Substitutions in an antibody Fv directed at nucleoid-associated protein DXA97_15710

The target was the nucleoid-associated protein DXA97_15710 from Clostridia. Its site combined a glycine-rich loop with a largely helical stretch of acidic and hydrophobic residues.

Target sequence: MTKIRRKHHGKTCGFPGGMPGNMNNLMKQAQRMQRQMEETTKELEEKEYSASAGGGAVTVTVSGKKEVLSVKLSEEVVDPDDIEMLQDLIVAATNEALRKMEDESQAAMSKLTGGLGGLGGGFPF

Starting Fv: VH: EVQLVQSGAEVKKPGSSVKVSCKASGYKFNDYQTHWVRQAPGQGLEWIGEINNLLGTTNYNQKFKDRATLTVDKSTSTAYMELSSLRSEDTAVYYCARTLNFYTKERTLDIWGQGTLVTVSS VL: DIQMTQSPSSVSASVGDRVTITCKASQGIGKGLAWYQQKPGKSPKLLIYAADKLYSGVPSRFSDSGSGTDFTLTISSLQPEDFATYFCQQDYSQPLTFGGGTKVEIK

The predicted pose of the binder on its target:
């Protein structure tokens, strides 16, 4: 669960046998995991990702917020008689930069959810 | 018609140099990379290097780095390969080829020249 | 350098036979593999790129399976024009390297 919601297995007033101490530990671990995910998302949003096409003729940089930050062109690619090549290279470099961003985000989230696998049973819901 | 036409066969002495030309037609030369590959008689294929036809930047197989020079002339849509300090083991058919596309890092060769036989003998 | 090992070095087959040719990379190359056909006295022709993509104009009887290190070119029903030498090539890292070739001969 990305968003914490309290599961109600036991309550302080009337739960038979009281709330087990390991249930409290599981909730603390869940809160720590959510904080780590929020911090990781914030860090990823601040990162920049660059990719090139045409052997370096076009370089595009994007942010973790999916914003295009810059497009760098070599003089050689700017040719009024071959505008389609320039357009295609910009598209290719932009898509590759976005792919790098998504791959890193997916890898970072997989690392955090892999840590959840070590909890031995997940959350009480 | 998309094609690459290479210069004719050459007979060279050991220690000399050879320059093979590769003229492109039927496509926008600057939109591709050119590769050079050789094949000794009865043998497999060996990559020599690549040149970005637009930028002129090169990458060489380390085996040939000190002896091979790749250039392009954009005005004539022609690529050149020069190999110096020739030895008998450099006897081969030399091919130019273009990359399948310019947009990705793939270095797959879709159009090949007819080949140029270079014979190195004393 | 990534070594590309092809097997067999030759195969004798009849028209209509299914022919398989293997290519093994010395390390993982993902899908960075191409196949070429070469007839005597001619330059290579591209058949398959990116491990599983058929080049334009190449008959559908040519296919590849595999990824990583082990790749197989299959000709599902051999035709008279398919007698040739076949090469694999990796484009994962420089230098680009080719397999030693597999000659497909008429039986």
């Amino acid at each position: 669960m990305t968003k914490i919601r309290r599961k109600h297995h036991g309550k302080t007033c009337g739960f038979p046998g009281g709330m087990p101490g390991n249930m409290n530990n599981l909730m603390k671990q869940a809160q720590r995991m959510q904080r780590q995910m929020e911090e990781t998302t914030k860090e990823l949003e601040e990162k920049e990702y660059s990719a090139s096409a045409g052997g370096g003729a076009v370089t595009v940089t994007v942010s973790g917020k999916k914003e295009v930050l810059s497009v760098k062109l070599s003089e050689e690619v700017v040719d009024p008689d071959d505008i389609e090549m320039l357009q295609d290279l910009i598209v290719a470099a932009t898509n590759e930069a976005l792919r790098k961003m998504e791959d890193e985000s997916q890898a970072a989230m997989s690392k955090l959810t892999g840590g959840l696998g070590g909890l031995g049973g997940g959350f009480p819901f | 018609e998309v094609q690459l036409v290479q210069s004719g066969a050459e007979v060279k002495k050991p220690g000399s140099s050879v320059k093979v030309s590769c003229k492109a037609s039927g496509y926008k030369f600057n939109d591709y990379q050119t590769h050079w590959v050789r094949q000794a008689p009865g043998q497999g294929l060996e990559w020599i290097g690549e040149i970005n036809n637009l930028l002129g930047t090169t990458n060489y197989n380390q085996k040939f780095k000190d002896r091979a020079t790749l250039t392009v002339d954009k005005s004539t849509s022609t690529a050149y390969m020069e190999l110096s300090s020739l030895r008998s083991e450099d006897t081969a058919v030399y091919y130019c080829a273009r990359t399948l596309n310019f947009y990705t890092k793939e270095r797959t060769l879709d159009i090949w020249g007819q080949g140029t036989l270079v014979t190195v003998s004393s | 350098d990534i070594q590309m090992t092809q097997s067999p070095s030759s195969v004798s087959a009849s028209v209509g036979d299914r022919v398989t040719i293997t290519c093994k990379a010395s390390q993982g190359i993902g899908k960075g593999l191409a196949w070429y056909q070469q007839k005597p006295g001619k330059s290579p022709k591209l058949l398959i790129y990116a491990a599983d993509k058929l080049y334009s104009g190449v008959p559908s009887r040519f296919s590849d399976s595999g990824s990583g290190t082990d790749f197989t070119l299959t000709i599902s029903s051999l035709q008279p024009e398919d007698f040739a030498t076949y090469f694999c090539q990796q484009d994962y890292s420089q230098p680009l390297t080719f397999g030693g070739g597999t000659k497909v001969e008429i039986k």

All structures and outcomes were computed rather than measured, and real binding may differ. Numbering is sequential along each chain; antibody residues carry VH or VL, and unprefixed residues belong to the target.

Initially, CDR-H1 lay near D81, D82 and M85, CDR-H2 met the G54–G56 loop, A57, E76 and V77, and CDR-H3 reached G54, M85, D88 and L89. Each variant was made from and compared with the baseline, the best design up to that point.

(1) The predicted affinity of VH L55Q was severely compromised. The CDR-H2 leucine had rested against G56, A57 and E76, and the variant could not be placed reliably on the target. Glutamine is similar in size but polar, which suggested that this surface preferred a nonpolar partner.

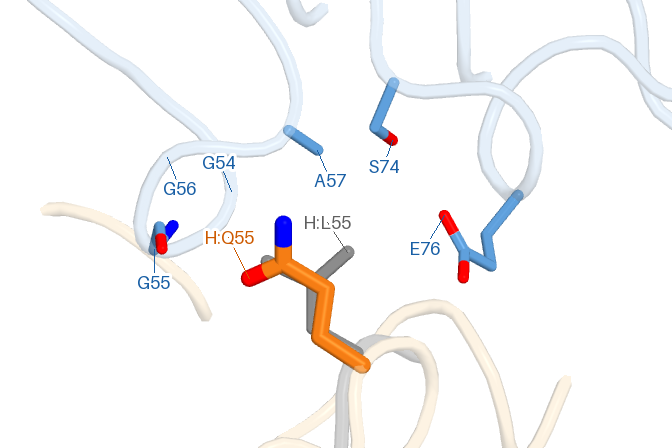
VH L55Q overlaid on the baseline pose near G54–A57, S74 and E76, with the old side chain gray, the new one orange and target residues blue. Dashes in these pictures mark polar contacts in a single prediction; the text goes by what most predictions agree on, which may be fewer bonds.

(2) For VH L54D, L55Y and F102L versus the baseline, predicted binding strongly favored the baseline. VH L54 had contacted E76 and V77, VH L55 the adjoining surface, and VH F102 G54, M85 and L89. No dependable binding mode emerged. Aspartate may have been repelled by E76, although its effect was not isolated.

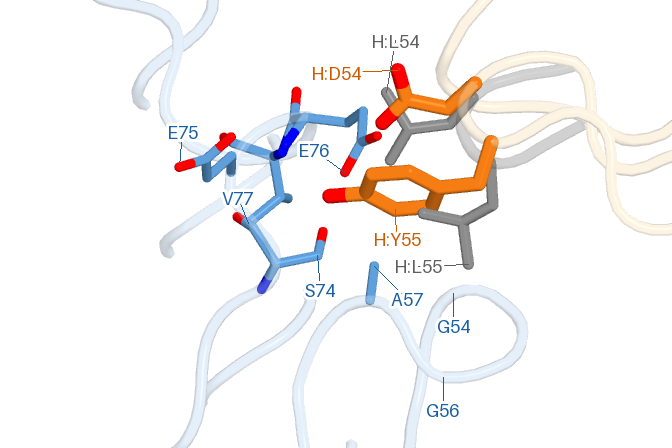
VH L55Y and L54D overlaid on the baseline pose near G56, A57, E76 and V77.

(3) The VH N52S, L55Y and Y103I variant looked like a worse binder than the baseline in the model. VH N52 had hydrogen-bonded to the G54 backbone, and VH Y103 had lain against D88 and L89. Serine may have been too short for that bond, or tyrosine too bulky at VH 55, but the variant's placement was uncertain.

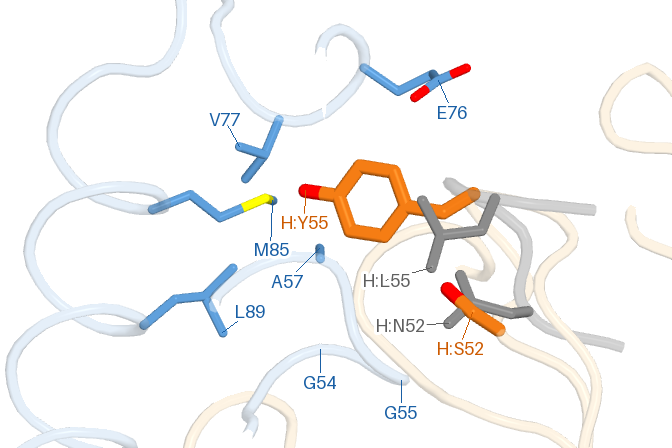
VH L55Y and N52S with target G54, G55, A57, E76 and V77.

(4) Predicted affinity for VH D31R was improved. The CDR-H1 aspartate had held a negative charge close to D82. Arginine formed salt bridges with D82 and E84 while preserving contact with M85, so the gain probably came from turning repulsion into attraction. This variant became the baseline.

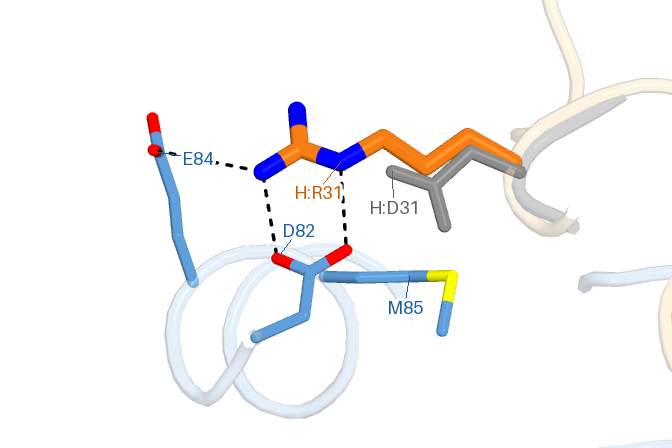
VH D31R with target D82, E84 and M85.

(5) Against VH R31K, F102S and Y103N, the baseline held a large advantage in predicted binding. The variant had no well-defined pose. Lysine retained the positive charge that had faced D82 and E84, so replacing both CDR-H3 aromatic rings beside L89 with small polar groups was a plausible, unproven cause.

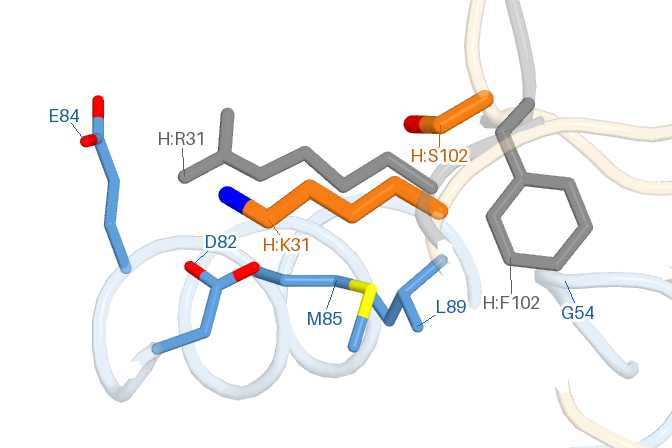
VH R31K and F102S overlaid on the baseline pose near G54, D82, E84, M85 and L89.

(6) With VH N30F, N52R and L54Y, the modelled Fv looked like a far worse binder. VH N30 had only grazed M85, whereas VH N52 had bonded to G54 and VH L54 had fitted against E76, V77 and M85. The larger replacements may have crowded the interface, though the predicted geometry was too uncertain to tell.

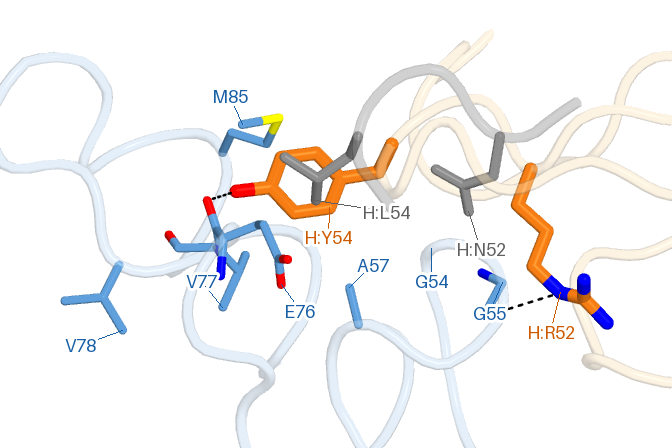
VH L54Y and N52R with target G54, E76, V77 and M85.

(7) Computed affinity for VH R31I, N52D and Y103I was greatly compromised. No trustworthy complex was obtained. Isoleucine could not reproduce the salt bridges to D82 and E84, aspartate lacked asparagine's hydrogen-bond donor beside G54, and the ring against D88 and L89 was gone. Any of these could have contributed.

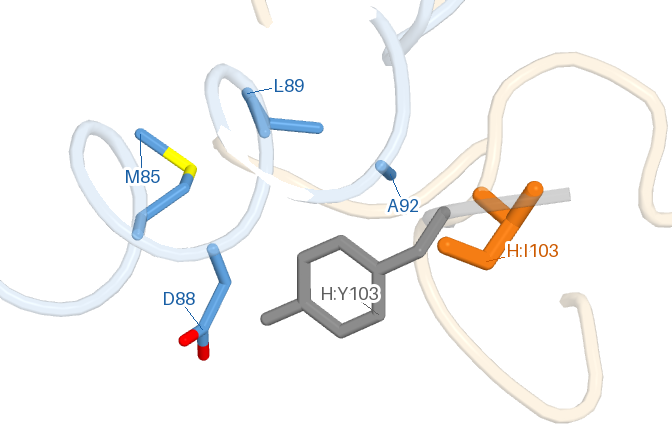
VH Y103I overlaid on the baseline pose near M85, D88, L89 and A92.

(8) VH F102L versus the baseline was roughly a tie in predicted binding. Phenylalanine had touched G54, M85 and L89 and made a main-chain hydrogen bond with G54. Leucine, though still hydrophobic, kept no persistent contact, so the contacts did not explain the tolerance. The baseline was retained.

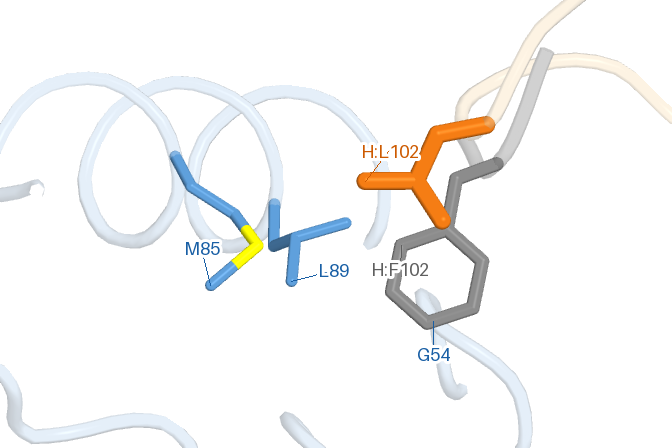
VH F102L with target G54, M85 and L89.

(9) The VH Y103K variant looked neither better nor worse than the baseline in predicted binding. Tyrosine had met D88 and L89, whereas lysine lay against D88 and A92 without a salt bridge. Its long aliphatic stem may have stood in for the ring. The substitution was not carried forward.

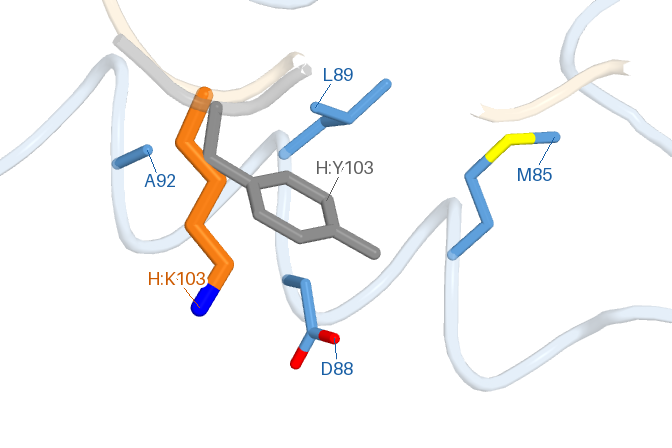
VH Y103K with target M85, D88, L89 and A92.

(10) Expected affinity for VH R31N, L54Y and Y103V was sharply reduced. The model did not settle on an orientation. Asparagine removed the charge paired with D82 and E84, tyrosine added bulk where leucine had met V77, and valine offered less reach toward D88 and L89. Their effects could not be separated.

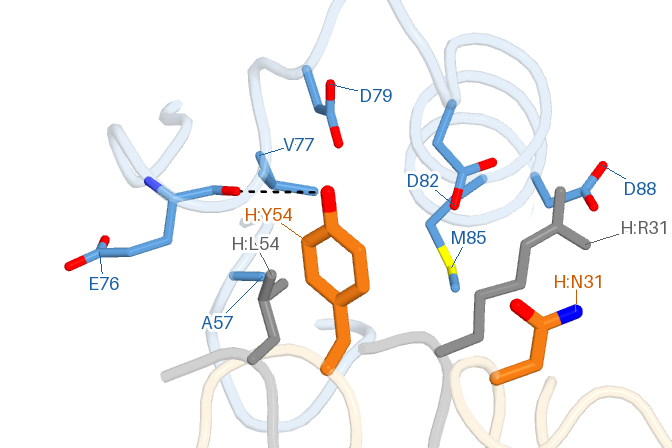
VH L54Y and R31N with target E76, V77, D79, D82 and M85.

(11) For VH N30D, F102R and Y103H, the predicted binding advantage went to the baseline by a wide margin. The variant's contacts could not be assigned with confidence. An added carboxylate near the acidic D79–D82 loop may have been unfavorable, as may more polar side chains where the aromatic pair had covered M85 and L89.

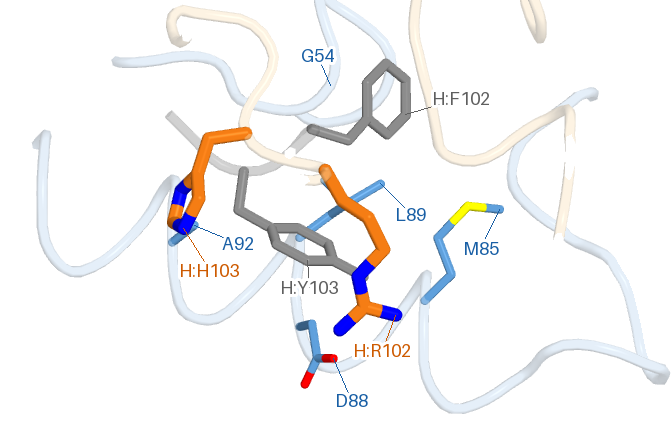
VH Y103H and F102R overlaid on the baseline pose near G54, M85, D88 and L89.

(12) The variant with VH Q33F, VH K105D and VL Y55H looked like a better binder in the prediction. None of the replaced residues had consistently touched the target. Afterwards only VH F33 did, resting on G55, whose lack of a side chain can let a ring approach the backbone. This was a plausible source of the gain, but was not tested alone. All three substitutions entered the baseline.

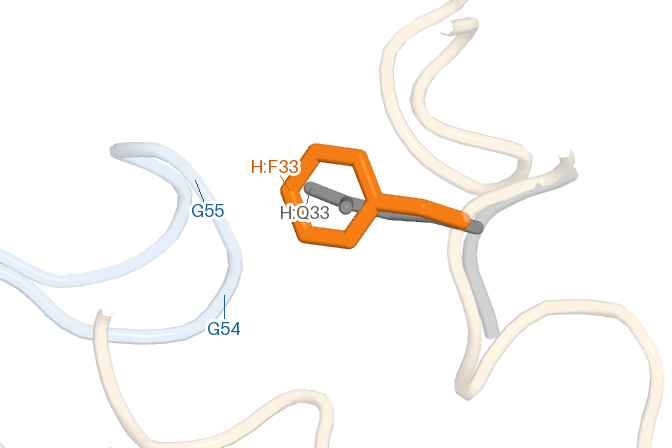
VH Q33F with target G54 and G55.

(13) Predicted affinity for VH N30K, VL H55Y and VL Q94F was improved. Where asparagine had merely brushed M85, VH K30 formed a salt bridge with D79. Elsewhere, VH F102 regained contact with M85 and VH Y103 lost one with A92. Neither VL position engaged the target steadily before or after, making the new charge pair the likeliest, though unisolated, explanation. All three were carried forward, restoring the original VL Y55.

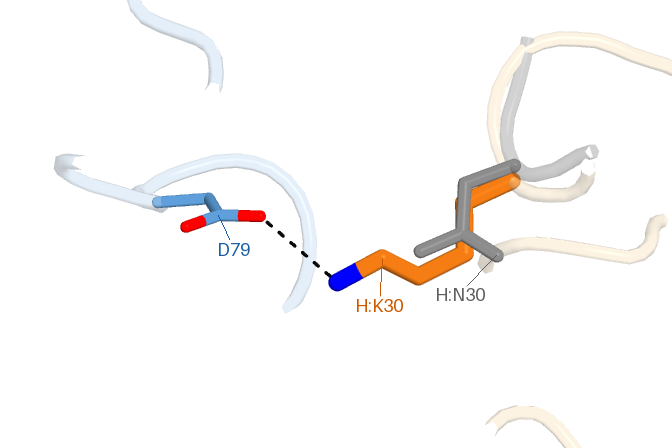
VH N30K with target D79.

(14) Between VH F102I and the baseline, predicted binding favored the baseline. Isoleucine only skimmed G54 and L89, losing the M85 contact and the main-chain hydrogen bond, and VH F33 no longer met G55. Since leucine had been tolerated despite losing contacts, the cost may have reflected isoleucine's branching near the backbone or disturbance of VH F33, which the earlier baseline lacked.

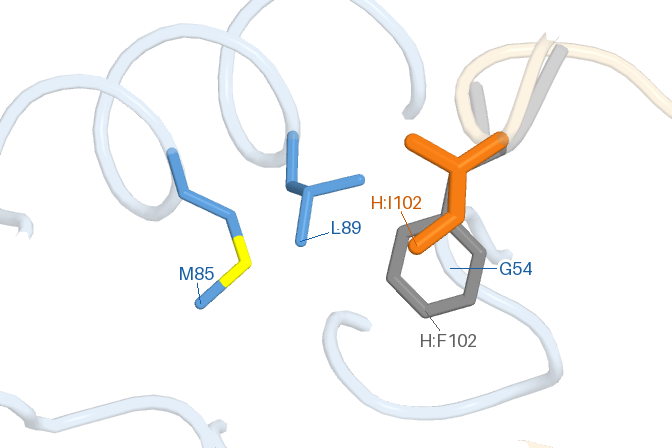
VH F102I with target G54, M85 and L89.

(15) The VH K28H, N52Y and L54V variant was modelled as a far worse binder than the baseline. Its position on the target remained unresolved. Mostly neutral histidine would weaken the VH K28 pairing with D82, tyrosine might not fit beside G54, and valine would reach less far toward E76, V77 and M85. No single cause was established.

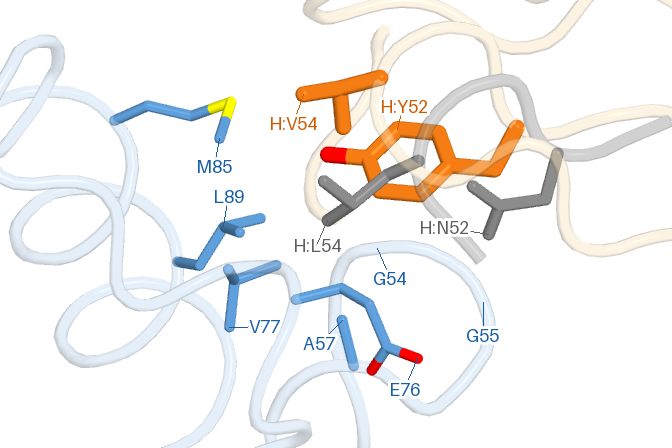
VH L54V and N52Y with target G54, E76, V77 and M85.

The best design overall was variant 13, which differed from the start by VH N30K, D31R, Q33F and K105D and VL Q94F. It was predicted to bind far better than the starting Fv, with moderate confidence in its interface.

Final Fv: VH: EVQLVQSGAEVKKPGSSVKVSCKASGYKFKRYFTHWVRQAPGQGLEWIGEINNLLGTTNYNQKFKDRATLTVDKSTSTAYMELSSLRSEDTAVYYCARTLNFYTDERTLDIWGQGTLVTVSS VL: DIQMTQSPSSVSASVGDRVTITCKASQGIGKGLAWYQQKPGKSPKLLIYAADKLYSGVPSRFSDSGSGTDFTLTISSLQPEDFATYFCQQDYSFPLTFGGGTKVEIK

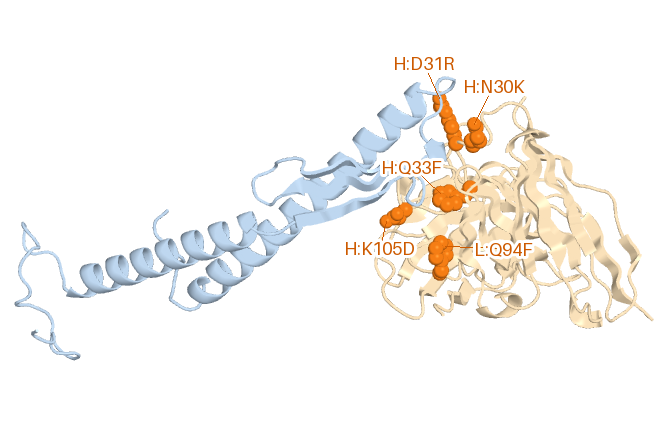
The final complex, with the target pale blue, the Fv pale orange and side chains differing from the start as orange spheres.

The predictions favored positive CDR-H1 side chains facing the target's acidic patch: VH K28 at D82, VH K30 at D79, and VH R31 at D82 and E84, the last supported by a single substitution. At the glycine loop they favored an aromatic ring at VH 33 and a compact hydrogen-bonding amide at VH 52, although both were varied only in combinations. Nonpolar leucines suited VH 54 and 55, against G56, A57, E76, V77 and M85, with the clearest evidence at VH 55. VH F102 and Y103 covered M85, D88 and L89, but neither ring was indispensable when replaced singly by leucine or lysine, respectively.

The predictions disfavored aspartate at VH 31, glutamine at VH 55 and isoleucine at VH 102, as well as every tested combination that replaced several established contact residues at once.